The target is holo-[acyl-carrier-protein] synthase from the Terrabacteria group.

Target sequence: MEVGIDVIEIDRIQQTLERFGDRFLRRVYTERERERYGRRPAELAARFAAKEAVMKALGTGVRGIRWRDIEVLPNRRGKPIVVLHDTAAARAAHLGLTHFSISLTHSRSVAMAVVVATKRAPMDGEADGS

Starting antibody Fv, each chain numbered sequentially: VH: QVQLQESGPGLVKPSETLSLTCTVSGFSVKDYVWHWVRQAPGKGLEWLGVISFNGDTAYNTPFTSRLTISVDTSKNQFSLKLSSVTAADTAVYYCARSDRSAFDHWGQGTLVTVSS VL: EIVLTQSPDFQSVTPKEKVTITCRASQSVATALHWYQQKPDQSPKLLIKHASTLESGIPSRFSGSGSGTDFTLTINSLEAEDAATYYCQQWYLLPATFGQGTKLEIK

The predicted pose of the binder on its target:
Amino acid sequence: MEVGIDVIEIDRIQQTLERFGDRFLRRVYTERERERYGRRPAELAARFAAKEAVMKALGTGVRGIRWRDIEVLPNRRGKPIVVLHDTAAARAAHLGLTHFSISLTHSRSVAMAVVVATKRAPMDGEADGS
Amino acid sequence: QVQLQESGPGLVKPSETLSLTCTVSGFSVKDYVWHWVRQAPGKGLEWLGVISFNGDTAYNTPFTSRLTISVDTSKNQFSLKLSSVTAADTAVYYCARSDRSAFDHWGQGTLVTVSS
Amino acid sequence: EIVLTQSPDFQSVTPKEKVTITCRASQSVATALHWYQQKPDQSPKLLIKHASTLESGIPSRFSGSGSGTDFTLTINSLEAEDAATYYCQQWYLLPATFGQGTKLEIK
């Protein structure tokens, strides 16, 4: 089991957005994340923290994984779901990590994310083989 | 413009090692993750494995003991070695790039025949 | 491993008609499901990524829908050049897997 946590100031995301604009968004966020959250600094900050939390859980820091290879979108119920692509998926597989649970929150000034990464249990939507 | 080209021997003897190289142009191998996919004659597509620019690898379960994928950043290439081949390994082998889990660029493929 | 089951395996259709091909995943892949076209003696070509996003350069008669376990590729007003084999593919979890393919012929 691996855990990652991250906290970020929403103003830092807003200042980065003001300085770099759409270039920052395209570097860090997927098209679907930008469509849904591109005008919402608190939500962008929460997803930024989520991506950093995933990187921490994978033990890579900023060099091993591209930001946009960690995608955070809601399921039908609005719960945040992590989908790993390319560099993040390859790293997770290399470590034997197959299941990622994430929780996001923010206040007026900060956003926070926690991630728990585990090896897949046989009970996740399949017949129990324990 | 991104282009991928497979190269290597088209004929390999049983029990020997199949060795292929994919040469990438238009992009650096450091910027993406790279895959090998194969297709036996008349059959569907089978994913073999992936390598990330930092050397992280993952292999499809049937191949974990026989497959090695490596990257050579100085030559902008990545390679496949599949040991102990049999006739079941006869296939067209493709190299591919992924972007957000979709395979957006493919080599033209190279047929490798395993025969005595 | 996530198994992708396509339906139908084979379909012969009249030009200008609408064609629907389905892909069912053995467990949820969220929207990490992609569609490819492969013509004889050619490499696969990405058509639809992330369930519903059309790849650049692909005609608008192609569309995709679905999430979770049930996905559909739709071809509106089929053209002769669309005769090919179609594959769905996921990389939500490794190993990446493909459906068995759907061969589409034009009458």

All structures and outcomes here are computed predictions, not laboratory measurements.

## Trial 1: CDR-H1 and CDR-H2

Heavy-chain Y32 grazes target R66, and heavy-chain S52 grazes target T87 and A90. Is Y32->H/S52->F predicted to harm or help the complex?

To harm it greatly. The variant has no reliable modelled pose. Phenylalanine may be too bulky for the serine's place, but neither swap is tested alone. The starting design remains the template, meaning the best design so far.

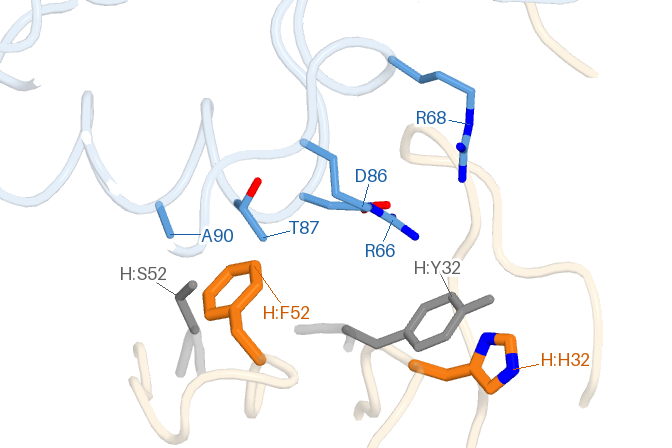
Heavy-chain Y32->H/S52->F near target R66, R68, D86, T87 and A90, with old side chains gray, new ones orange and target residues blue. Throughout, dashed lines are the polar contacts of just the one model drawn; the discussion ignores those that don't recur across predictions.

## Trial 2: CDR-H2

Heavy-chain D56 lies against target R91 and H94, forming a salt bridge with R91. Is D56->H expected to enhance or reduce affinity?

To reduce it sharply. The antibody cannot be placed with confidence, plausibly because a mostly neutral histidine cannot replace the charge pairing with arginine.

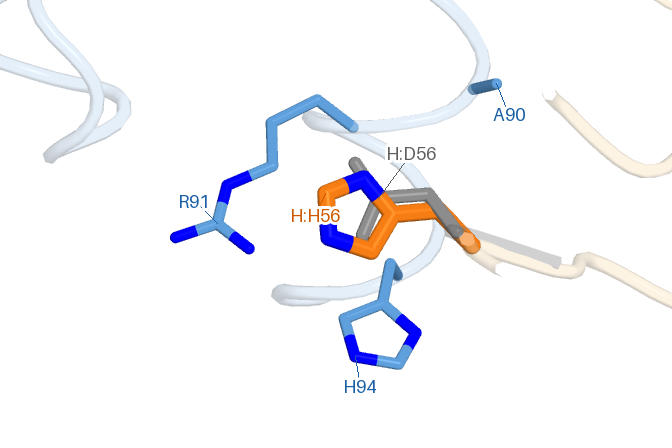
Heavy-chain D56->H with target A90, R91 and H94.

## Trial 3: CDR-H3

Heavy-chain S98 hydrogen-bonds to target D86. Is the S98->K variant predicted to bind more tightly than the template?

No, far less tightly, and its placement is uncertain. Lysine could in principle pair with aspartate, but it is probably too long for a site where serine already reaches.

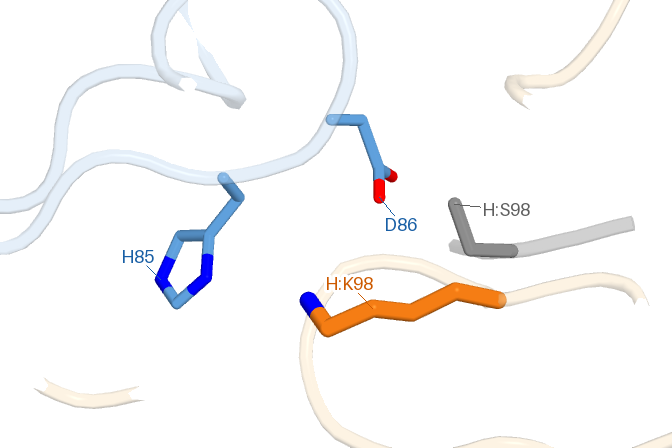
Heavy-chain S98->K with target H85 and D86.

## Trial 4: CDR-H2

Heavy-chain D56->E lengthens the acid that pairs with target R91 and touches H94. Is it predicted to be harmful or helpful?

Harmful, though less so than histidine. No dependable pose emerges. Keeping the charge is apparently insufficient, and the extra methylene may misplace the carboxylate.

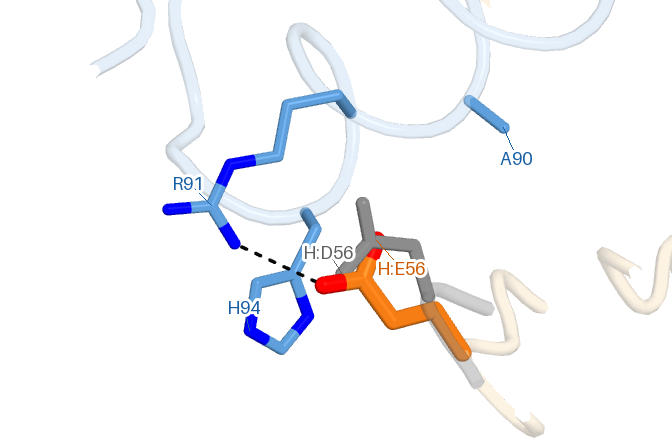
Heavy-chain D56->E with target A90, R91 and H94.

## Trial 5: CDR-H2

Heavy-chain A58 lightly touches target A93. Is A58->L expected to be affinity-enhancing or affinity-reducing?

Strongly reducing. The modelled complex is too uncertain to show new contacts, but leucine may need more room than the target helix leaves.

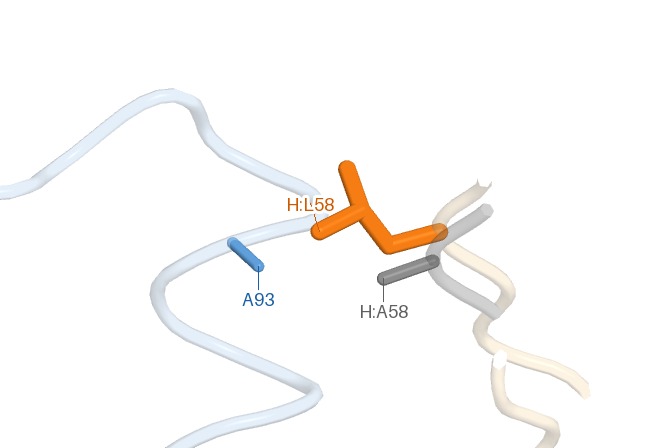
Heavy-chain A58->L with target A93.

## Trial 6: CDR-H2

Heavy-chain D56 pairs with target R91, while heavy-chain T57 makes a backbone hydrogen bond to target H94. Is the D56->S/T57->G variant predicted to bind more tightly than the template?

No, less tightly, with no well-defined pose. Serine gives up the charge and glycine may loosen the loop, so either could contribute.

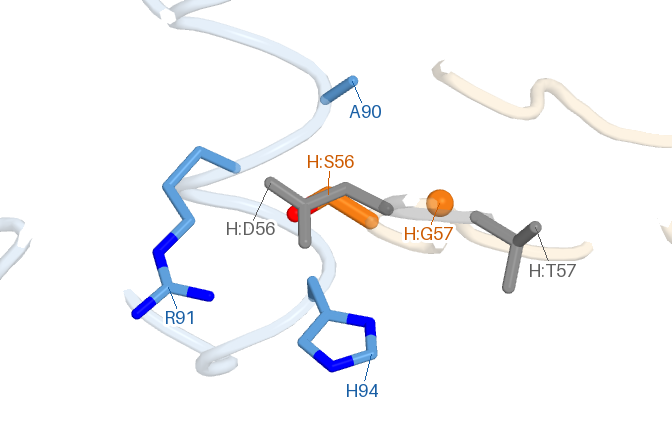
Heavy-chain D56->S/T57->G with target A90, R91 and H94.

## Trial 7: CDR-H1 and CDR-L1

Heavy-chain V33 rests on target D86 and T87, whereas light-chain Q27 has no consistent target contact. Is V33->Q/Q27->W predicted to harm or help?

To harm, by a wide margin. No trustworthy arrangement results. A longer, polar glutamine may spoil valine's compact fit, although the tryptophan's part is unknown.

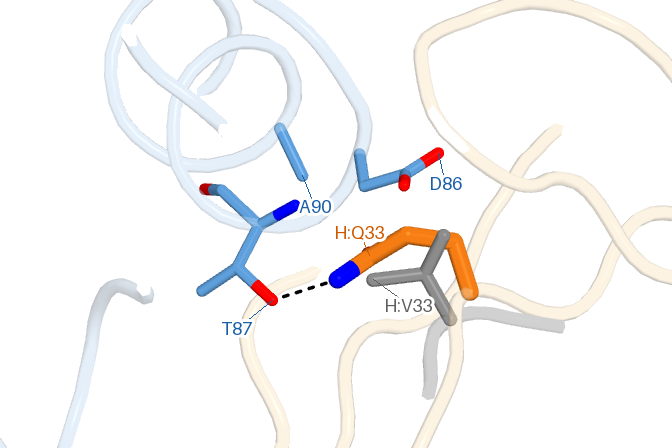
Heavy-chain V33->Q with target D86, T87 and A90.

## Trial 8: CDR-L1

Light-chain Q27 has no steady partner on the target. Is Q27->Y expected to enhance or reduce affinity?

Neither. Tyrosine only brushes target P122 and D124, probably burying too little surface to matter. The template keeps glutamine.

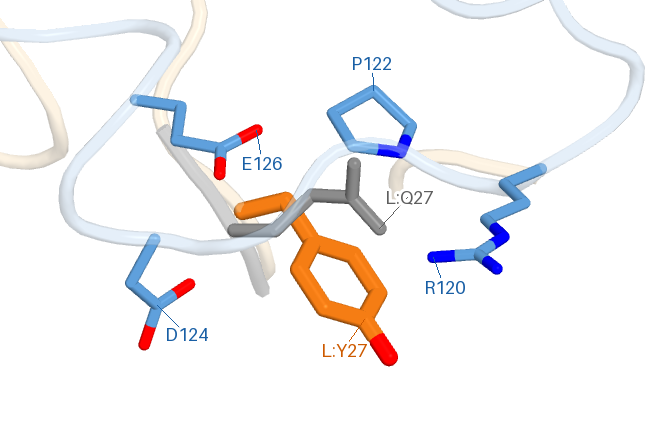
Light-chain Q27->Y with target R120, P122, D124 and E126.

## Trial 9: CDR-H1 and CDR-L3

Heavy-chain V33 sits against target D86 and T87, and light-chain L94 against target A93. Is the V33->N/L94->M variant predicted to bind more tightly than the template?

No, much less tightly, and its position is unresolved. Both variants with a polar amide at heavy-chain position 33 fare badly, suggesting a preference for valine, but each carries a second swap.

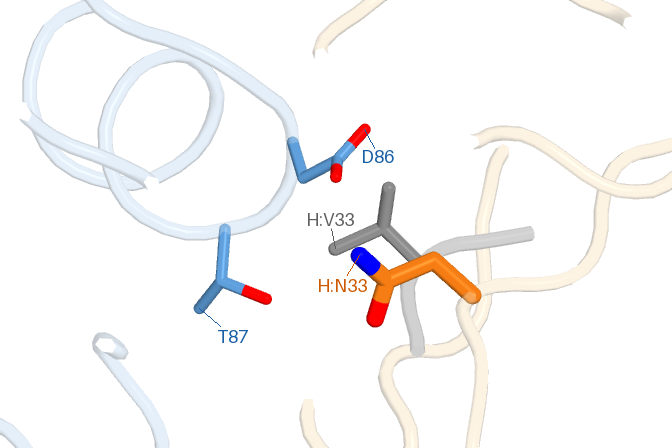
Heavy-chain V33->N with target D86 and T87.

## Trial 10: CDR-L1

Light-chain A30 just reaches target V83. Is A30->F predicted to be harmful or helpful to the complex?

Helpful. Phenylalanine packs against target L73 and V83, likely covering a hydrophobic patch on the strands that alanine leaves exposed. This variant becomes the template.

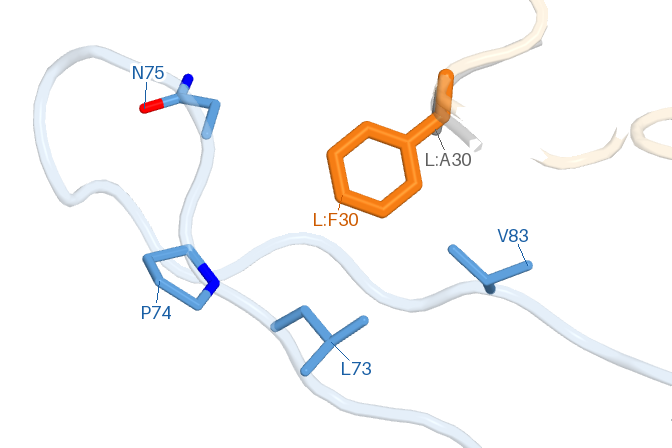
Light-chain A30->F with target L73, P74, N75 and V83.

## Trial 11: CDR-H3 and CDR-L1

Heavy-chain S98 hydrogen-bonds to target D86, and light-chain F30 covers target L73 and V83. Is S98->Y/F30->V expected to enhance or reduce affinity?

To reduce it greatly, leaving no credible pose. Tyrosine may crowd the aspartate while valine covers less of the patch, but this trial cannot separate the two effects.

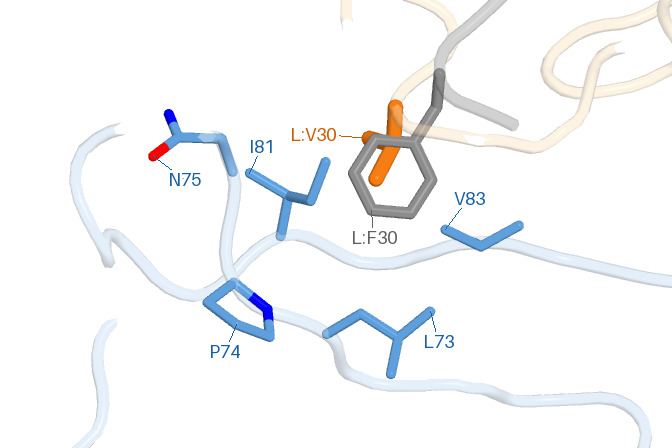
Light-chain F30->V with target L73, P74, N75, I81 and V83.

## Trial 12: CDR-L3

Light-chain Y92 leans on target V83. Is the Y92->M variant predicted to bind more tightly than the template?

No, about as tightly. Methionine meets the same valine, suggesting that this contact needs nonpolar surface more than an aromatic ring. The template retains tyrosine.

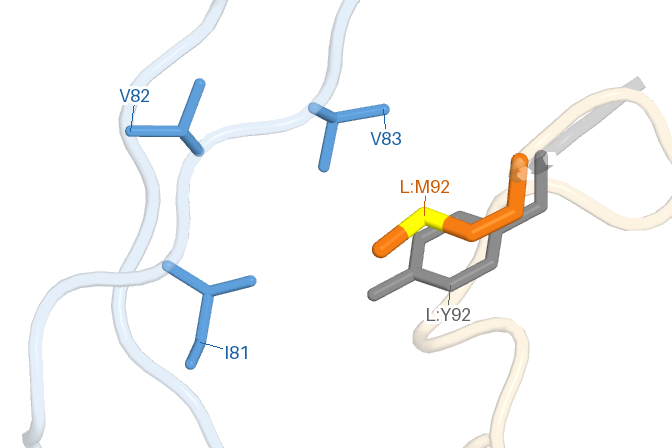
Light-chain Y92->M with target I81, V82 and V83.

## Trial 13: CDR-L1

Light-chain F30 lies over target L73 and V83. Is F30->Q predicted to harm or help the complex?

To harm it. Glutamine only skims target I81 and V83. Like the original alanine, it probably offers too little hydrophobic surface for this patch.

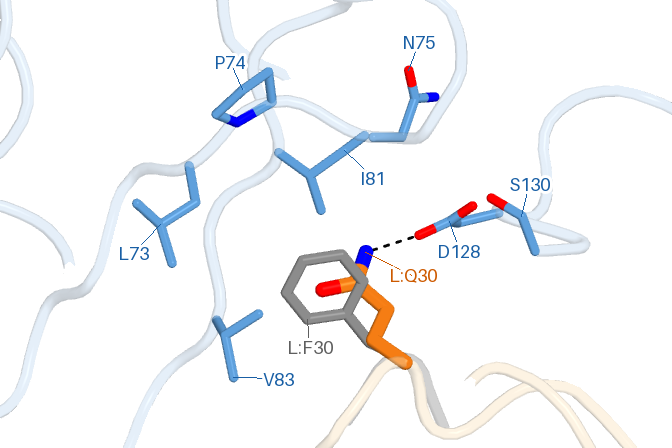
Light-chain F30->Q with target residues including L73, I81 and V83.

## Trial 14: CDR-H3

Heavy-chain S98->Y, now alone, replaces the serine bonded to target D86. Is it expected to be affinity-enhancing or affinity-reducing?

Reducing. Tyrosine makes only glancing contact with D86, and heavy-chain S101 loses its hydrogen bonds to target H85 and D86. Heavy-chain R100 leaves target R32 for the similarly positive R66 and R68. The bulky ring seems to displace the loop. The loss is smaller than in trial 11, implying that light-chain F30->V added harm there.

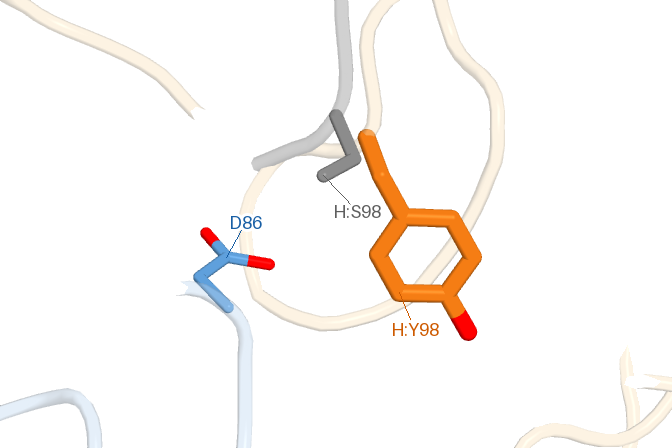
Heavy-chain S98->Y with target D86.

## Trial 15: CDR-H3

Heavy-chain R100 contacts target T30 and H85, lies near target R32, and hydrogen-bonds through its backbone to target D86. Is the R100->S variant predicted to bind more tightly than the template?

Yes, more tightly. Serine keeps the backbone bond, and heavy-chain F53 regains a contact with target G64 seen in the starting design. Relief of repulsion between the two arginines probably outweighs the lost packing. The swap joins the template.

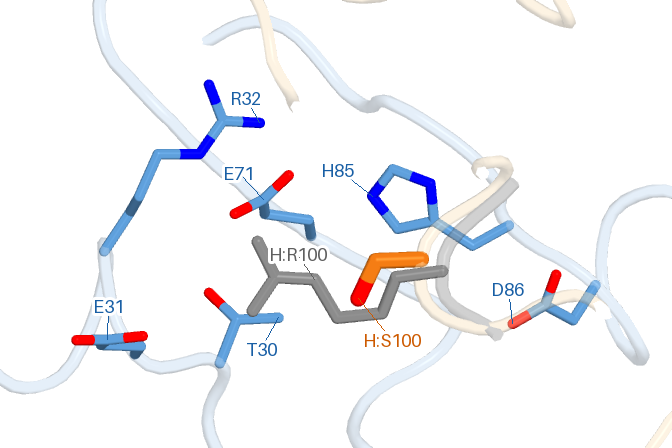
Heavy-chain R100->S with target T30, E31, R32, E71, H85 and D86.

## Trial 16: CDR-H2 and CDR-L3

Heavy-chain F53 rests on target G64 and T87, and light-chain W91 on target D86 and A89. Is F53->T/W91->S predicted to be harmful or helpful?

Helpful, and both swaps enter the template. Their own contacts do not explain it: threonine has no lasting partner, and serine merely grazes target L84. Elsewhere, light-chain F30, Y92 and L94 gain packing against target P74, A127 and A89, respectively. Removing bulk may let the light chain settle closer, though neither swap can be credited alone.

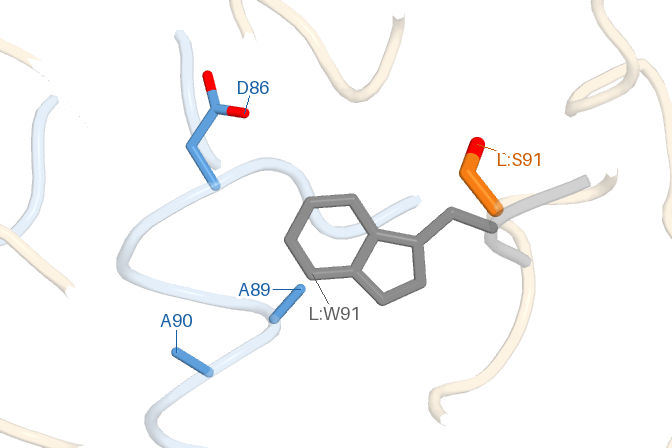
Light-chain W91->S with target D86, A89 and A90.

## Trial 17: CDR-H2

Heavy-chain S52 makes faint contact with target T87 and A90. Is S52->A expected to enhance or reduce affinity?

Neither, so serine stays. Alanine packs against target T87, as does heavy-chain N54, which also hydrogen-bonds to the backbone of target G61. Light-chain F30 reaches target D128. These added contacts bring no clear gain, and either small residue appears to fit.

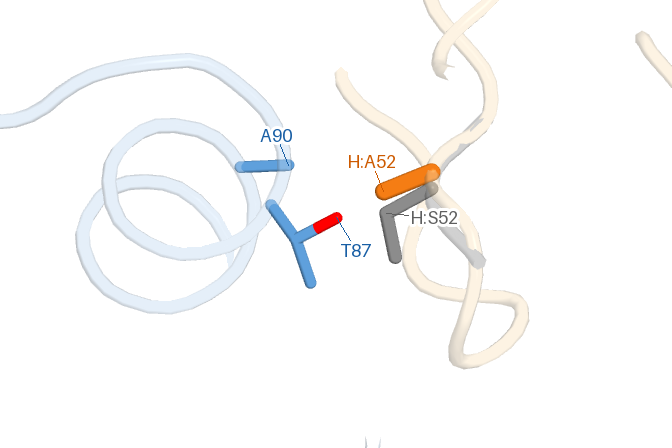
Heavy-chain S52->A with target T87 and A90.

## The resulting design

The best design comes from trial 16 and carries heavy-chain F53->T/R100->S and light-chain A30->F/W91->S. It is predicted to bind far better than the start, with a confidently modelled interface.

Final sequence: VH: QVQLQESGPGLVKPSETLSLTCTVSGFSVKDYVWHWVRQAPGKGLEWLGVISTNGDTAYNTPFTSRLTISVDTSKNQFSLKLSSVTAADTAVYYCARSDSSAFDHWGQGTLVTVSS VL: EIVLTQSPDFQSVTPKEKVTITCRASQSVFTALHWYQQKPDQSPKLLIKHASTLESGIPSRFSGSGSGTDFTLTINSLEAEDAATYYCQQSYLLPATFGQGTKLEIK

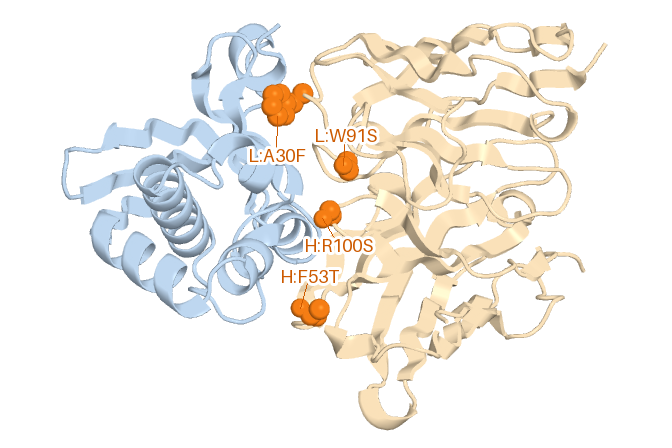
The final complex, with the target pale blue, the antibody pale orange and side chains that differ from the start as orange spheres.

## What this target wants

Around target H85 and D86, the predictions favor small polar residues: heavy-chain S98, S100 and S101 supply side-chain and backbone hydrogen bonds. Compact heavy-chain V33 packs beside them, and the short acid of heavy-chain D56 pairs with target R91.

On the strand patch around target L73, P74, I81 and V83, they favor a large hydrophobic side chain, with phenylalanine the best tried at light-chain position 30. In the final model, light-chain L94 also rests on target A89 and A93, light-chain T31 and H50 meet target R32, and light-chain S28 and Y92 reach target A127. Light-chain positions 27 and 92 each tolerate the single swap tried.

The predictions argue against bulk at heavy-chain positions 58 and 98, replacing heavy-chain D56, and placing arginine near target R32. Paired swaps suggest, less firmly, avoiding polar amides at heavy-chain position 33 and a large ring at heavy-chain position 52. Aromatic contact is not always worth keeping, since predicted binding improves when heavy-chain position 53 and light-chain position 91 shrink together.